The starting design was a 77-residue minibinder that lay against a winged helix DNA-binding protein from Nocardia. It used a strand, the following loop and a helix to cover one of the target's helices.

Target sequence: MHTNLTESQAAVLAVLEPGGILSIDQLARDAQLTTLRTRSAISALRSRGLVAAGAGTRSSRYQITPRGRGAAHTRARVAR

Starting binder sequence: SELILDDGSRVPLTRDGDVYTLRFEKDGVIYTITLKDGVVTIAAENEPNPEVLPFEPSSEAEMRQIMVEAVREVEAQ

Backbone model:
Amino acid sequence: MHTNLTESQAAVLAVLEPGGILSIDQLARDAQLTTLRTRSAISALRSRGLVAAGAGTRSSRYQITPRGRGAAHTRARVAR
Amino acid sequence: SELILDDGSRVPLTRDGDVYTLRFEKDGVIYTITLKDGVVTIAAENEPNPEVLPFEPSSEAEMRQIMVEAVREVEAQ
């Protein structure tokens, strides 16, 4: 119940888990998603507080939050 | 106004208030892509269930980019 992430959302969150502030293009490449799907996943993750926009940047770059790290470490792997 | 696609072609982009709409044809099928209230809808005339994707656009430039990316995705099918 706590982690109802879609596959796209989980993939994007996993790419961000090691840390860093990544652009949509970098996320799409690393998560193997289209840029459109990546933007949509980021929007959903932001609304849940799992991802935040990079502070003070003029370009859209994103980073994982502490709550997002908790979600990424969910002990049960998402079985689908 | 117009969108310039990846191949350099130009497609009319209709704006009515905060609603952006673009229509194009691929393989005899007419697609309508609408961006309204942060939601992109991709509807094919021959398909009953349009694809609906939420976004958090922050500028007109970002909205235009989203529309280009939506066309790109349909054309890649």
């Amino acid at each position: 119940m706590h982690t109802n992430l879609t596959e796209s959302q989980a993939a994007v969150l996993a790419v961000l888990e090691p840390g860093g502030i990544l652009s949509i293009d970098q996320l799409a490449r690393d998560a193997q998603l289209t840029t459109l799907r990546t933007r949509s996943a980021i929007s959903a993750l932001r609304s849940r507080g799992l991802v935040a926009a990079g502070a003070g940047t003029r370009s859209s770059r994103y980073q994982i939050t502490p709550r997002g790290r908790g979600a990424a470490h969910t002990r049960a792997r998402v079985a689908r | 106004s117009e969108l310039i696609l990846d191949d350099g072609s130009r497609v009319p982009l209709t704006r009515d208030g905060d609603v952006y709409t673009l229509r194009f044809e691929k393989d005899g099928v007419i697609y309508t892509i609408t961006l309204k209230d942060g939601v992109v809808t991709i509807a094919a005339e021959n398909e009953p269930n349009p694809e609906v994707l939420p976004f958090e656009p922050s500028s007109e430039a970002e909205m235009r980019q989203i529309m280009v990316e939506a066309v790109r995705e349909v054309e890649a099918q």

On the binder's seventh strand, Glu51 formed a salt bridge with target Arg37, Leu53 rested against target Leu36 and Ser40, and Pro54 made a backbone hydrogen bond to Ser40. In the loop, Phe55 nestled among target Leu36, Arg39 and Ser40, while Glu56 paired with target Arg46. From the binder's helix, Glu69 lay along target Thr35, Leu36 and Arg39, forming a salt bridge with the arginine. Nearby, Glu73 hydrogen-bonded to target Thr34, touched Leu36 and paired with Arg37.

All structures and effects on binding described here were computed rather than measured. Each round tested one binder substitution on the current lead, the best design up to that point.

## Round 1: Glu69 to aspartate

The substitution p.Glu69Asp came out about level with the starting design in the prediction and was not kept. The shorter acid on the binder's helix held the salt bridge to target Arg39 and still touched Leu36, but gave up its packing against Thr35 and Arg39. Binder Ala70 gained contact with Leu36, perhaps offsetting the loss.

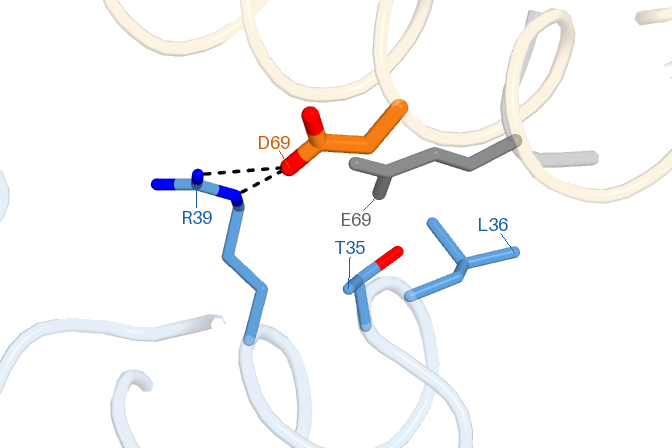
Binder p.Glu69Asp, with the old side chain in gray, the new one in orange and target Thr35, Leu36 and Arg39 in blue. Here and below, any dashes link polar atoms that lie close in one sampled model; a bond that most other predictions lack is treated as absent in the text.

## Round 2: Pro54 to histidine

On the strand, p.Pro54His was expected to enhance affinity, and it became part of the current lead. The backbone hydrogen bond to target Ser40 remained. Elsewhere, binder Ala70 settled against target Leu36, and Glu69 stopped packing against target Arg39 while keeping its salt bridge. Proline often suits strands poorly, so replacing it may have relaxed the backbone, although the contacts do not establish a cause.

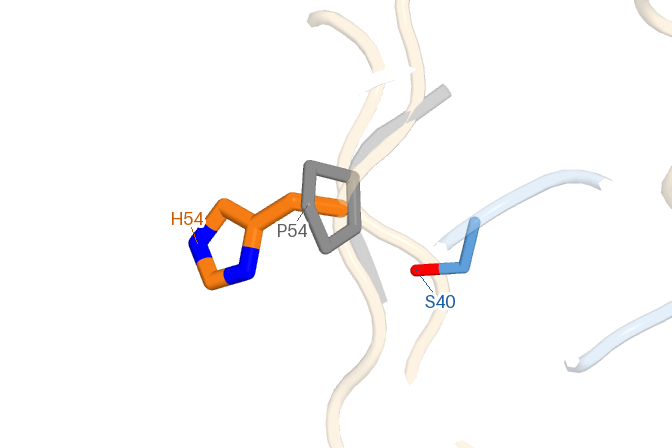
Binder p.Pro54His beside target Ser40.

## Round 3: Glu69 to lysine

With p.Glu69Lys, the design fell far behind the current lead in the prediction. The binder could no longer be placed reliably on the target. Glutamate had paired with target Arg39, so a likely explanation is that lysine turned an attraction into a repulsion between positive charges.

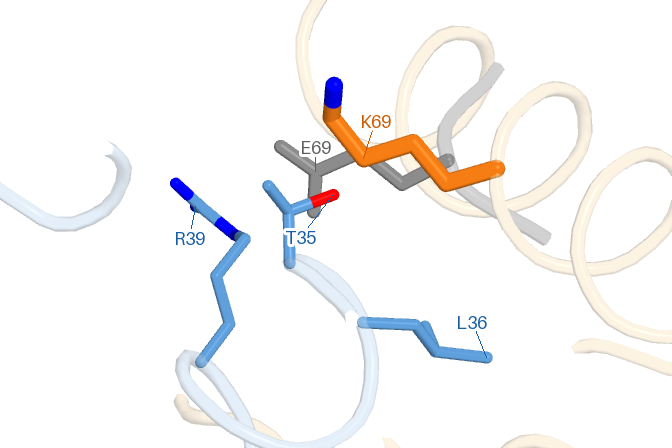
Binder p.Glu69Lys with target Thr35, Leu36 and Arg39.

## Round 4: Glu62 to aspartate

The helix substitution p.Glu62Asp was expected to reduce affinity and was dropped. Glutamate had only grazed target Arg39, and aspartate made no consistent contact with the target. Binder Glu73 also lost its packing against target Thor34's side of the site, specifically Thr34. Aspartate is less suited to helices, which might explain an effect felt so far along this one.

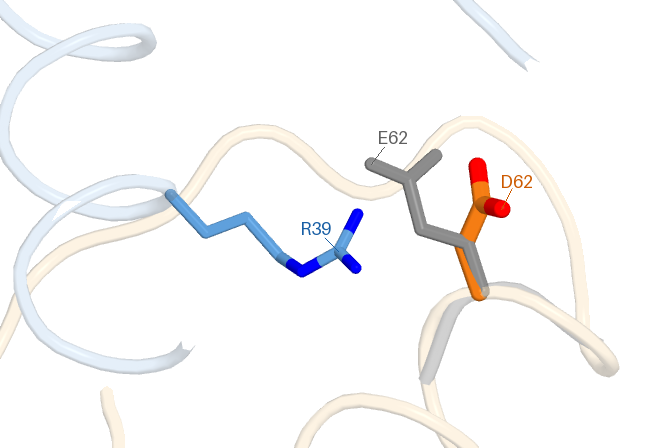
Binder p.Glu62Asp near target Arg39.

## Round 5: Phe55 to tyrosine

In the loop, p.Phe55Tyr was expected to reduce affinity sharply. Phenylalanine had fitted against target Leu36, Arg39 and Ser40, whereas the tyrosine variant had no dependable bound arrangement. Tyrosine adds only a hydroxyl, suggesting that this spot had little room for an extra polar group.

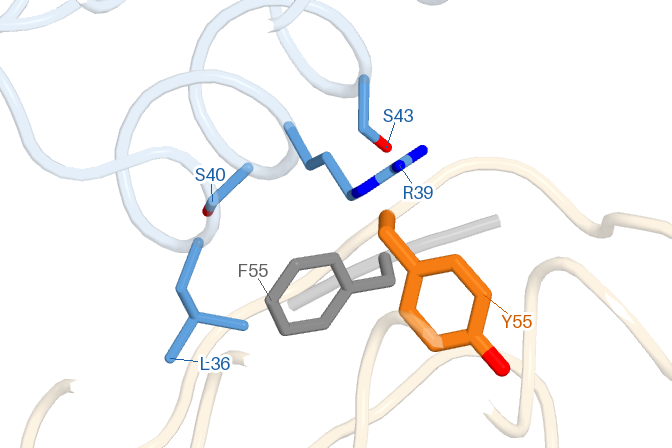
Binder p.Phe55Tyr among target Leu36, Arg39, Ser40 and Ser43.

## Round 6: Glu62 to leucine

Predicted affinity was essentially unchanged by p.Glu62Leu, so the current lead stood. Leucine brushed target Arg39 as lightly as glutamate had, and binder Glu56 regained its starting salt bridge to target Arg46. The charge at position 62 therefore seemed dispensable. Leucine and glutamate both suit helices, consistent with aspartate's trouble having been structural.

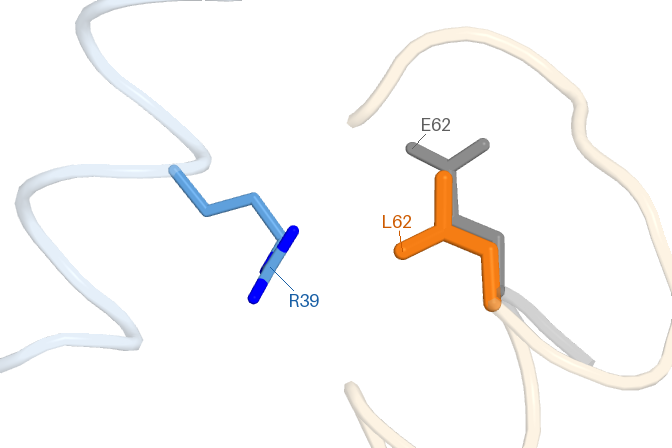
Binder p.Glu62Leu near target Arg39.

## Round 7: Glu69 to isoleucine

The p.Glu69Ile variant came out far behind in the prediction, and its position on the target was uncertain. Isoleucine could not replace the salt bridge to target Arg39. Its branching close to the backbone may also have fitted poorly where glutamate had lain against target Thr35 and Leu36.

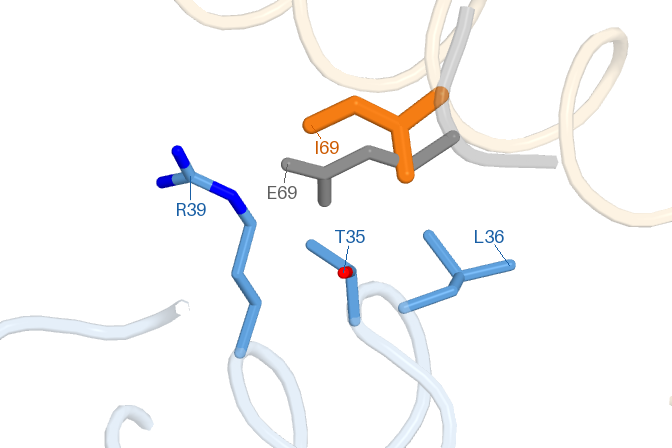
Binder p.Glu69Ile alongside target Thr35, Leu36 and Arg39.

## Round 8: Gln65 to asparagine

A large loss of affinity was expected from p.Gln65Asn. Glutamine had made only glancing contact with target Arg39, yet shortening it left no trustworthy model of the complex. That light contact does not explain so large an effect, though asparagine's weaker preference for helices may have contributed.

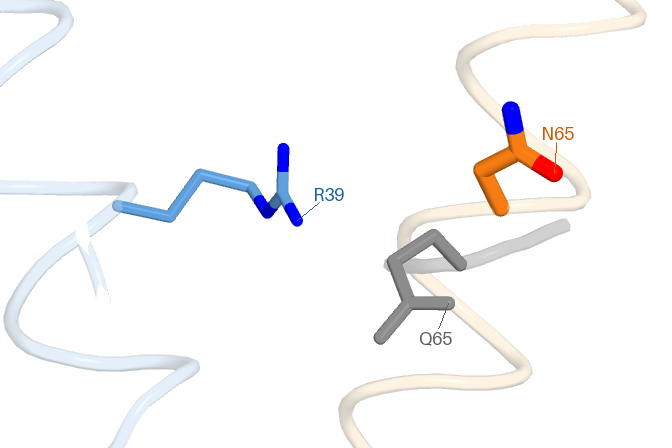
Binder p.Gln65Asn with target Arg39.

## Round 9: Glu69 to alanine

The substitution p.Glu69Ala put the design behind in the prediction. Alanine still touched target Thr35 and Leu36, but the salt bridge to Arg39 was gone. Binder Ile66 also lost contact with that arginine, while binder Gln65 gained a hydrogen bond to it. The new bond apparently could not make up for the losses.

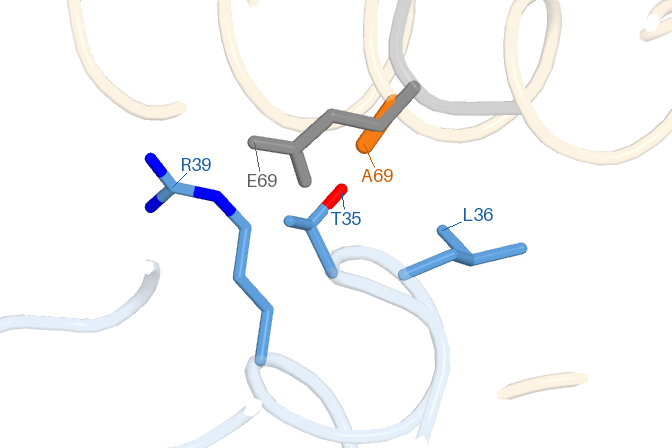
Binder p.Glu69Ala facing target Thr35, Leu36 and Arg39.

## Round 10: Glu51 to phenylalanine

Back on the strand, p.Glu51Phe came out ahead in the prediction and joined His54 in the current lead. Glutamate had both leaned against target Arg37 and formed a salt bridge with it, and phenylalanine kept only the packing. An aromatic ring can lie favorably against arginine's flat charged group, which may have been worth more here than an ion pair competing with water.

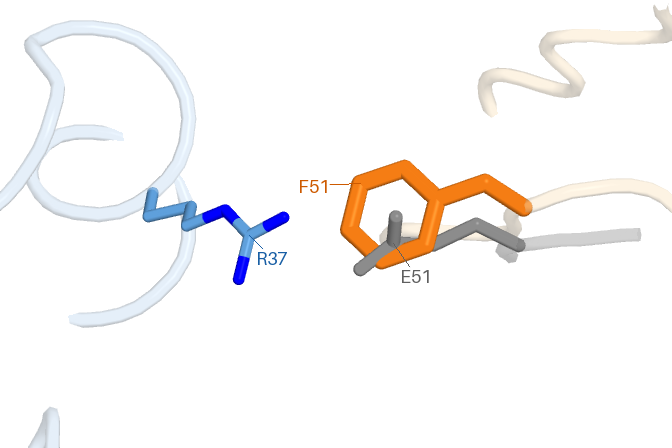
Binder p.Glu51Phe beside target Arg37.

## Round 11: Glu69 to aspartate on the current lead

Tested with His54 and Phe51 in place, p.Glu69Asp was expected to reduce affinity. Aspartate kept the salt bridge to target Arg39 and the packing against Thr35 and Leu36, and added a hydrogen bond to Thr35. Binder Arg72 also gained a salt bridge to target Asp25. These contacts do not account for the decline, but the contrast with round 1 showed that a substitution's predicted effect could depend on the surrounding design.

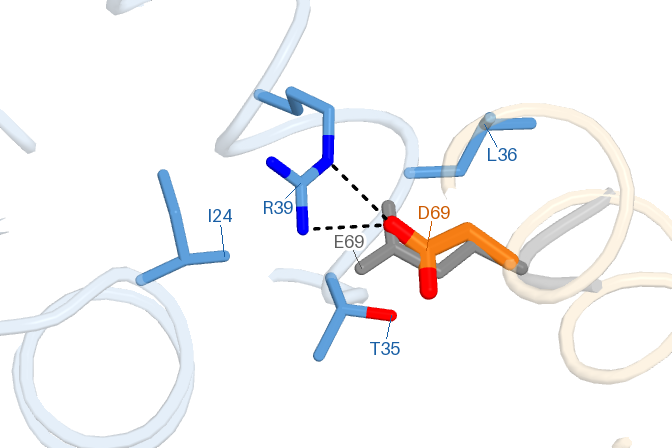
Binder p.Glu69Asp with target Ile24, Thr35, Leu36 and Arg39.

## Round 12: Phe55 to tyrosine on the current lead

On its second test, p.Phe55Tyr again landed far behind in the prediction. This time the ring could be located: it stayed against target Arg39 but left Leu36 and Ser40 for Ser43. Binder Ile66 lost contact with Arg39, as did binder Ala70 with Leu36. Accommodating the hydroxyl seemed to displace the ring and loosen the packing around it.

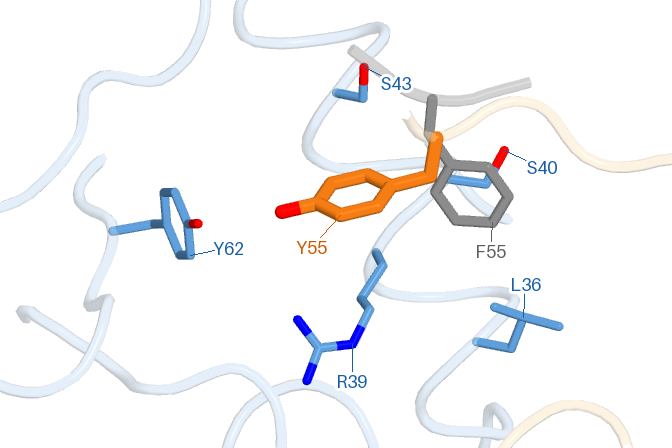
Binder p.Phe55Tyr with target Leu36, Arg39, Ser40, Ser43 and Tyr62.

## Round 13: Glu69 to valine

The substitution p.Glu69Val was expected to reduce affinity greatly, and no convincing bound structure emerged. Like isoleucine, valine removed the charge facing target Arg39 and put a branch beside the helix backbone. Both brought larger setbacks than alanine had, suggesting that shape added to the cost of losing the charge.

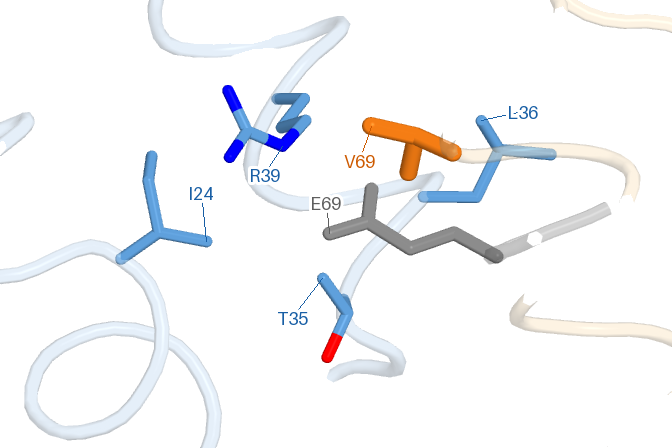
Binder p.Glu69Val near target Ile24, Thr35, Leu36 and Arg39.

## Round 14: Ile66 to methionine

With p.Ile66Met in the helix, the design came out far behind in the prediction. Isoleucine had rested against target Arg39, and methionine reached Leu36 as well, while binder Ala70 lost its own contact with Leu36. The longer side chain may have crowded that patch. Binder Glu56 gained packing and a salt bridge with target Arg46, without rescuing the design.

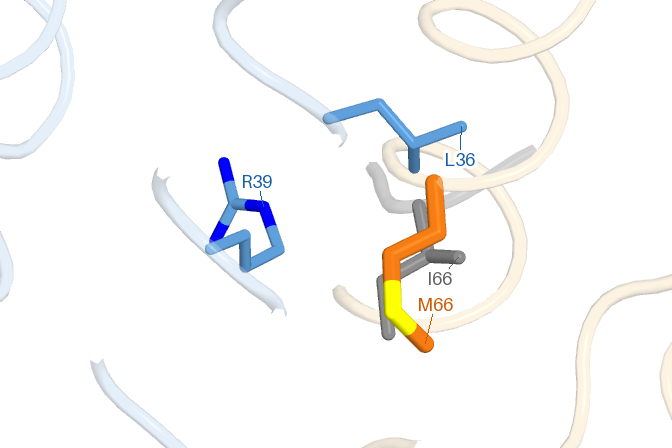
Binder p.Ile66Met beside target Leu36 and Arg39.

## Round 15: Phe55 to glutamate

The loop substitution p.Phe55Glu was expected to reduce affinity steeply, and it left the binder's placement unresolved. Although glutamate could in principle pair with target Arg39, it lacked the broad nonpolar face that had covered Leu36, Arg39 and Ser40. Together with the tyrosine results, this pointed to a close-fitting hydrophobic site.

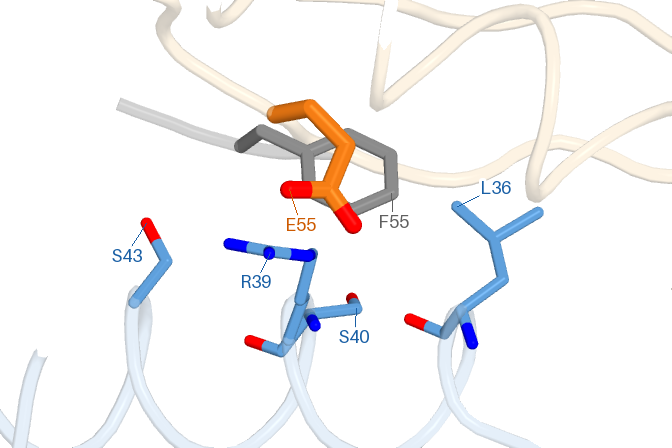
Binder p.Phe55Glu with target Leu36, Arg39, Ser40 and Ser43.

## Round 16: Glu73 to aspartate

The prediction put p.Glu73Asp far behind the current lead. Aspartate preserved the hydrogen bond to target Thr34, the packing against Thr34 and Leu36, and the salt bridge to Arg37. However, neither it nor binder Leu53 now packed against Arg37, while binder Glu56 regained its salt bridge to target Arg46. Glutamate's extra reach from the helix may have helped seat Arg37 against the binder.

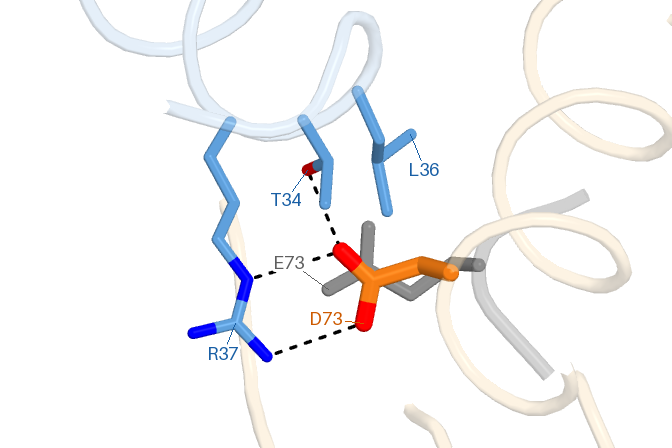
Binder p.Glu73Asp facing target Thr34, Leu36 and Arg37.

## Round 17: Glu56 to aspartate

In the loop, p.Glu56Asp was expected to enhance affinity, and it was carried forward with Phe51 and His54. Glutamate had only skimmed target Ser43 and Ser47, whereas aspartate made a backbone hydrogen bond to Ser43. With the charge unchanged, the benefit plausibly came from a loop shape that allowed this bond.

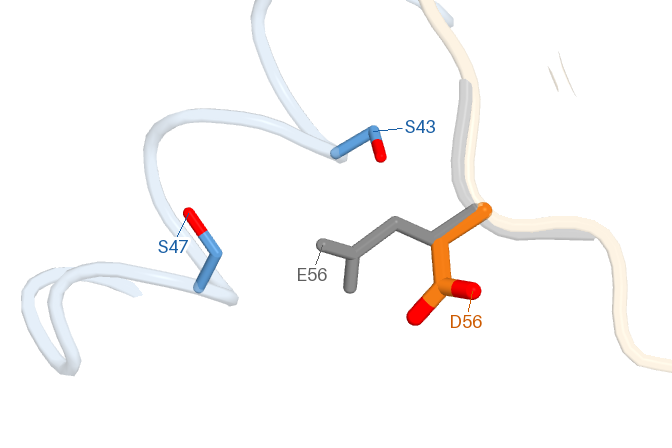
Binder p.Glu56Asp near target Ser43 and Ser47.

## Round 18: Glu69 to leucine

The p.Glu69Leu variant trailed far behind in the prediction. Leucine lay against target Thr35, Leu36 and Arg39 but could form no salt bridge. Binder Ile66 lost contact with Arg39, and binder Arg72 lost a hydrogen bond to Thr35. Since leucine suits helices, the likelier problem was nonpolar bulk where the arginine had met an acid.

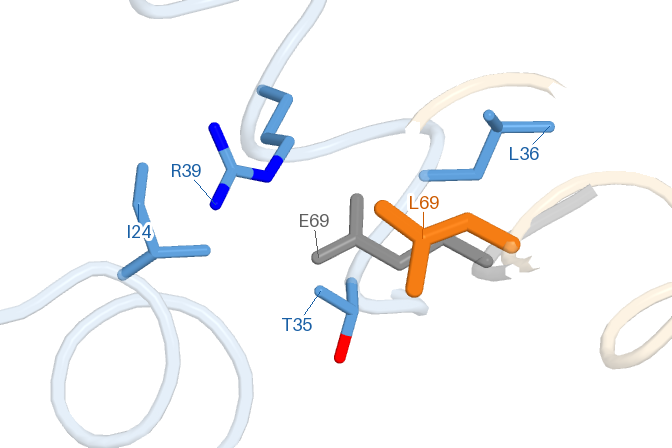
Binder p.Glu69Leu among target Ile24, Thr35, Leu36 and Arg39.

## The resulting design

The best design combined p.Pro54His, p.Glu51Phe and p.Glu56Asp. It came out far ahead of the start in the prediction, with a confidently modelled interface.

Final binder sequence: SELILDDGSRVPLTRDGDVYTLRFEKDGVIYTITLKDGVVTIAAENEPNPFVLHFDPSSEAEMRQIMVEAVREVEAQ

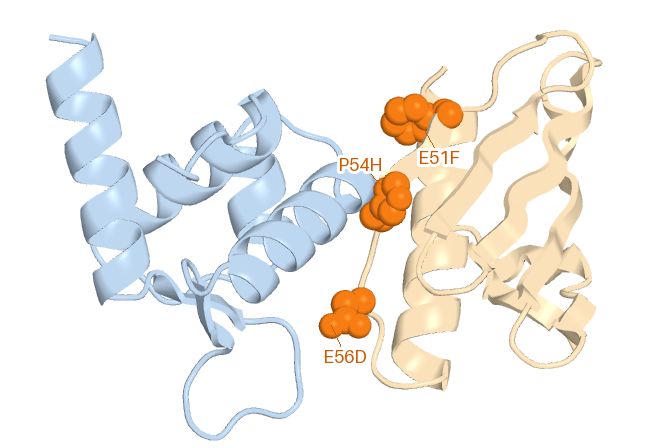
The whole final complex, with the target in pale blue, the binder in pale orange and the side chains that differ from the start as orange spheres.

## What this target wants from a binder

The predictions favored a binder that packed closely around target Leu36 and met the nearby arginines with full-length acids, Glu69 for Arg39 and Glu73 for Arg37. Binder Phe55 supplied a nonpolar ring against target Leu36, Arg39 and Ser40, with further packing from binder Leu53, Ile66 and Ala70. Binder Arg72 added a hydrogen bond to target Thr35.

The predicted gains lay along the binder's strand and loop: an aromatic ring at 51 against target Arg37, histidine in place of proline at 54 beside Ser40, and a short acid at 56 with a backbone hydrogen bond to Ser43.

The predictions disfavored polar additions at binder position 55, positive or nonpolar side chains at 69, and methionine at 66. They also argued against shortening the helix side chains at 62, 65, 69 and 73, which was neutral at best and sometimes very costly. Even where a salt bridge survived, the modelled fit appeared to depend on side-chain length and shape.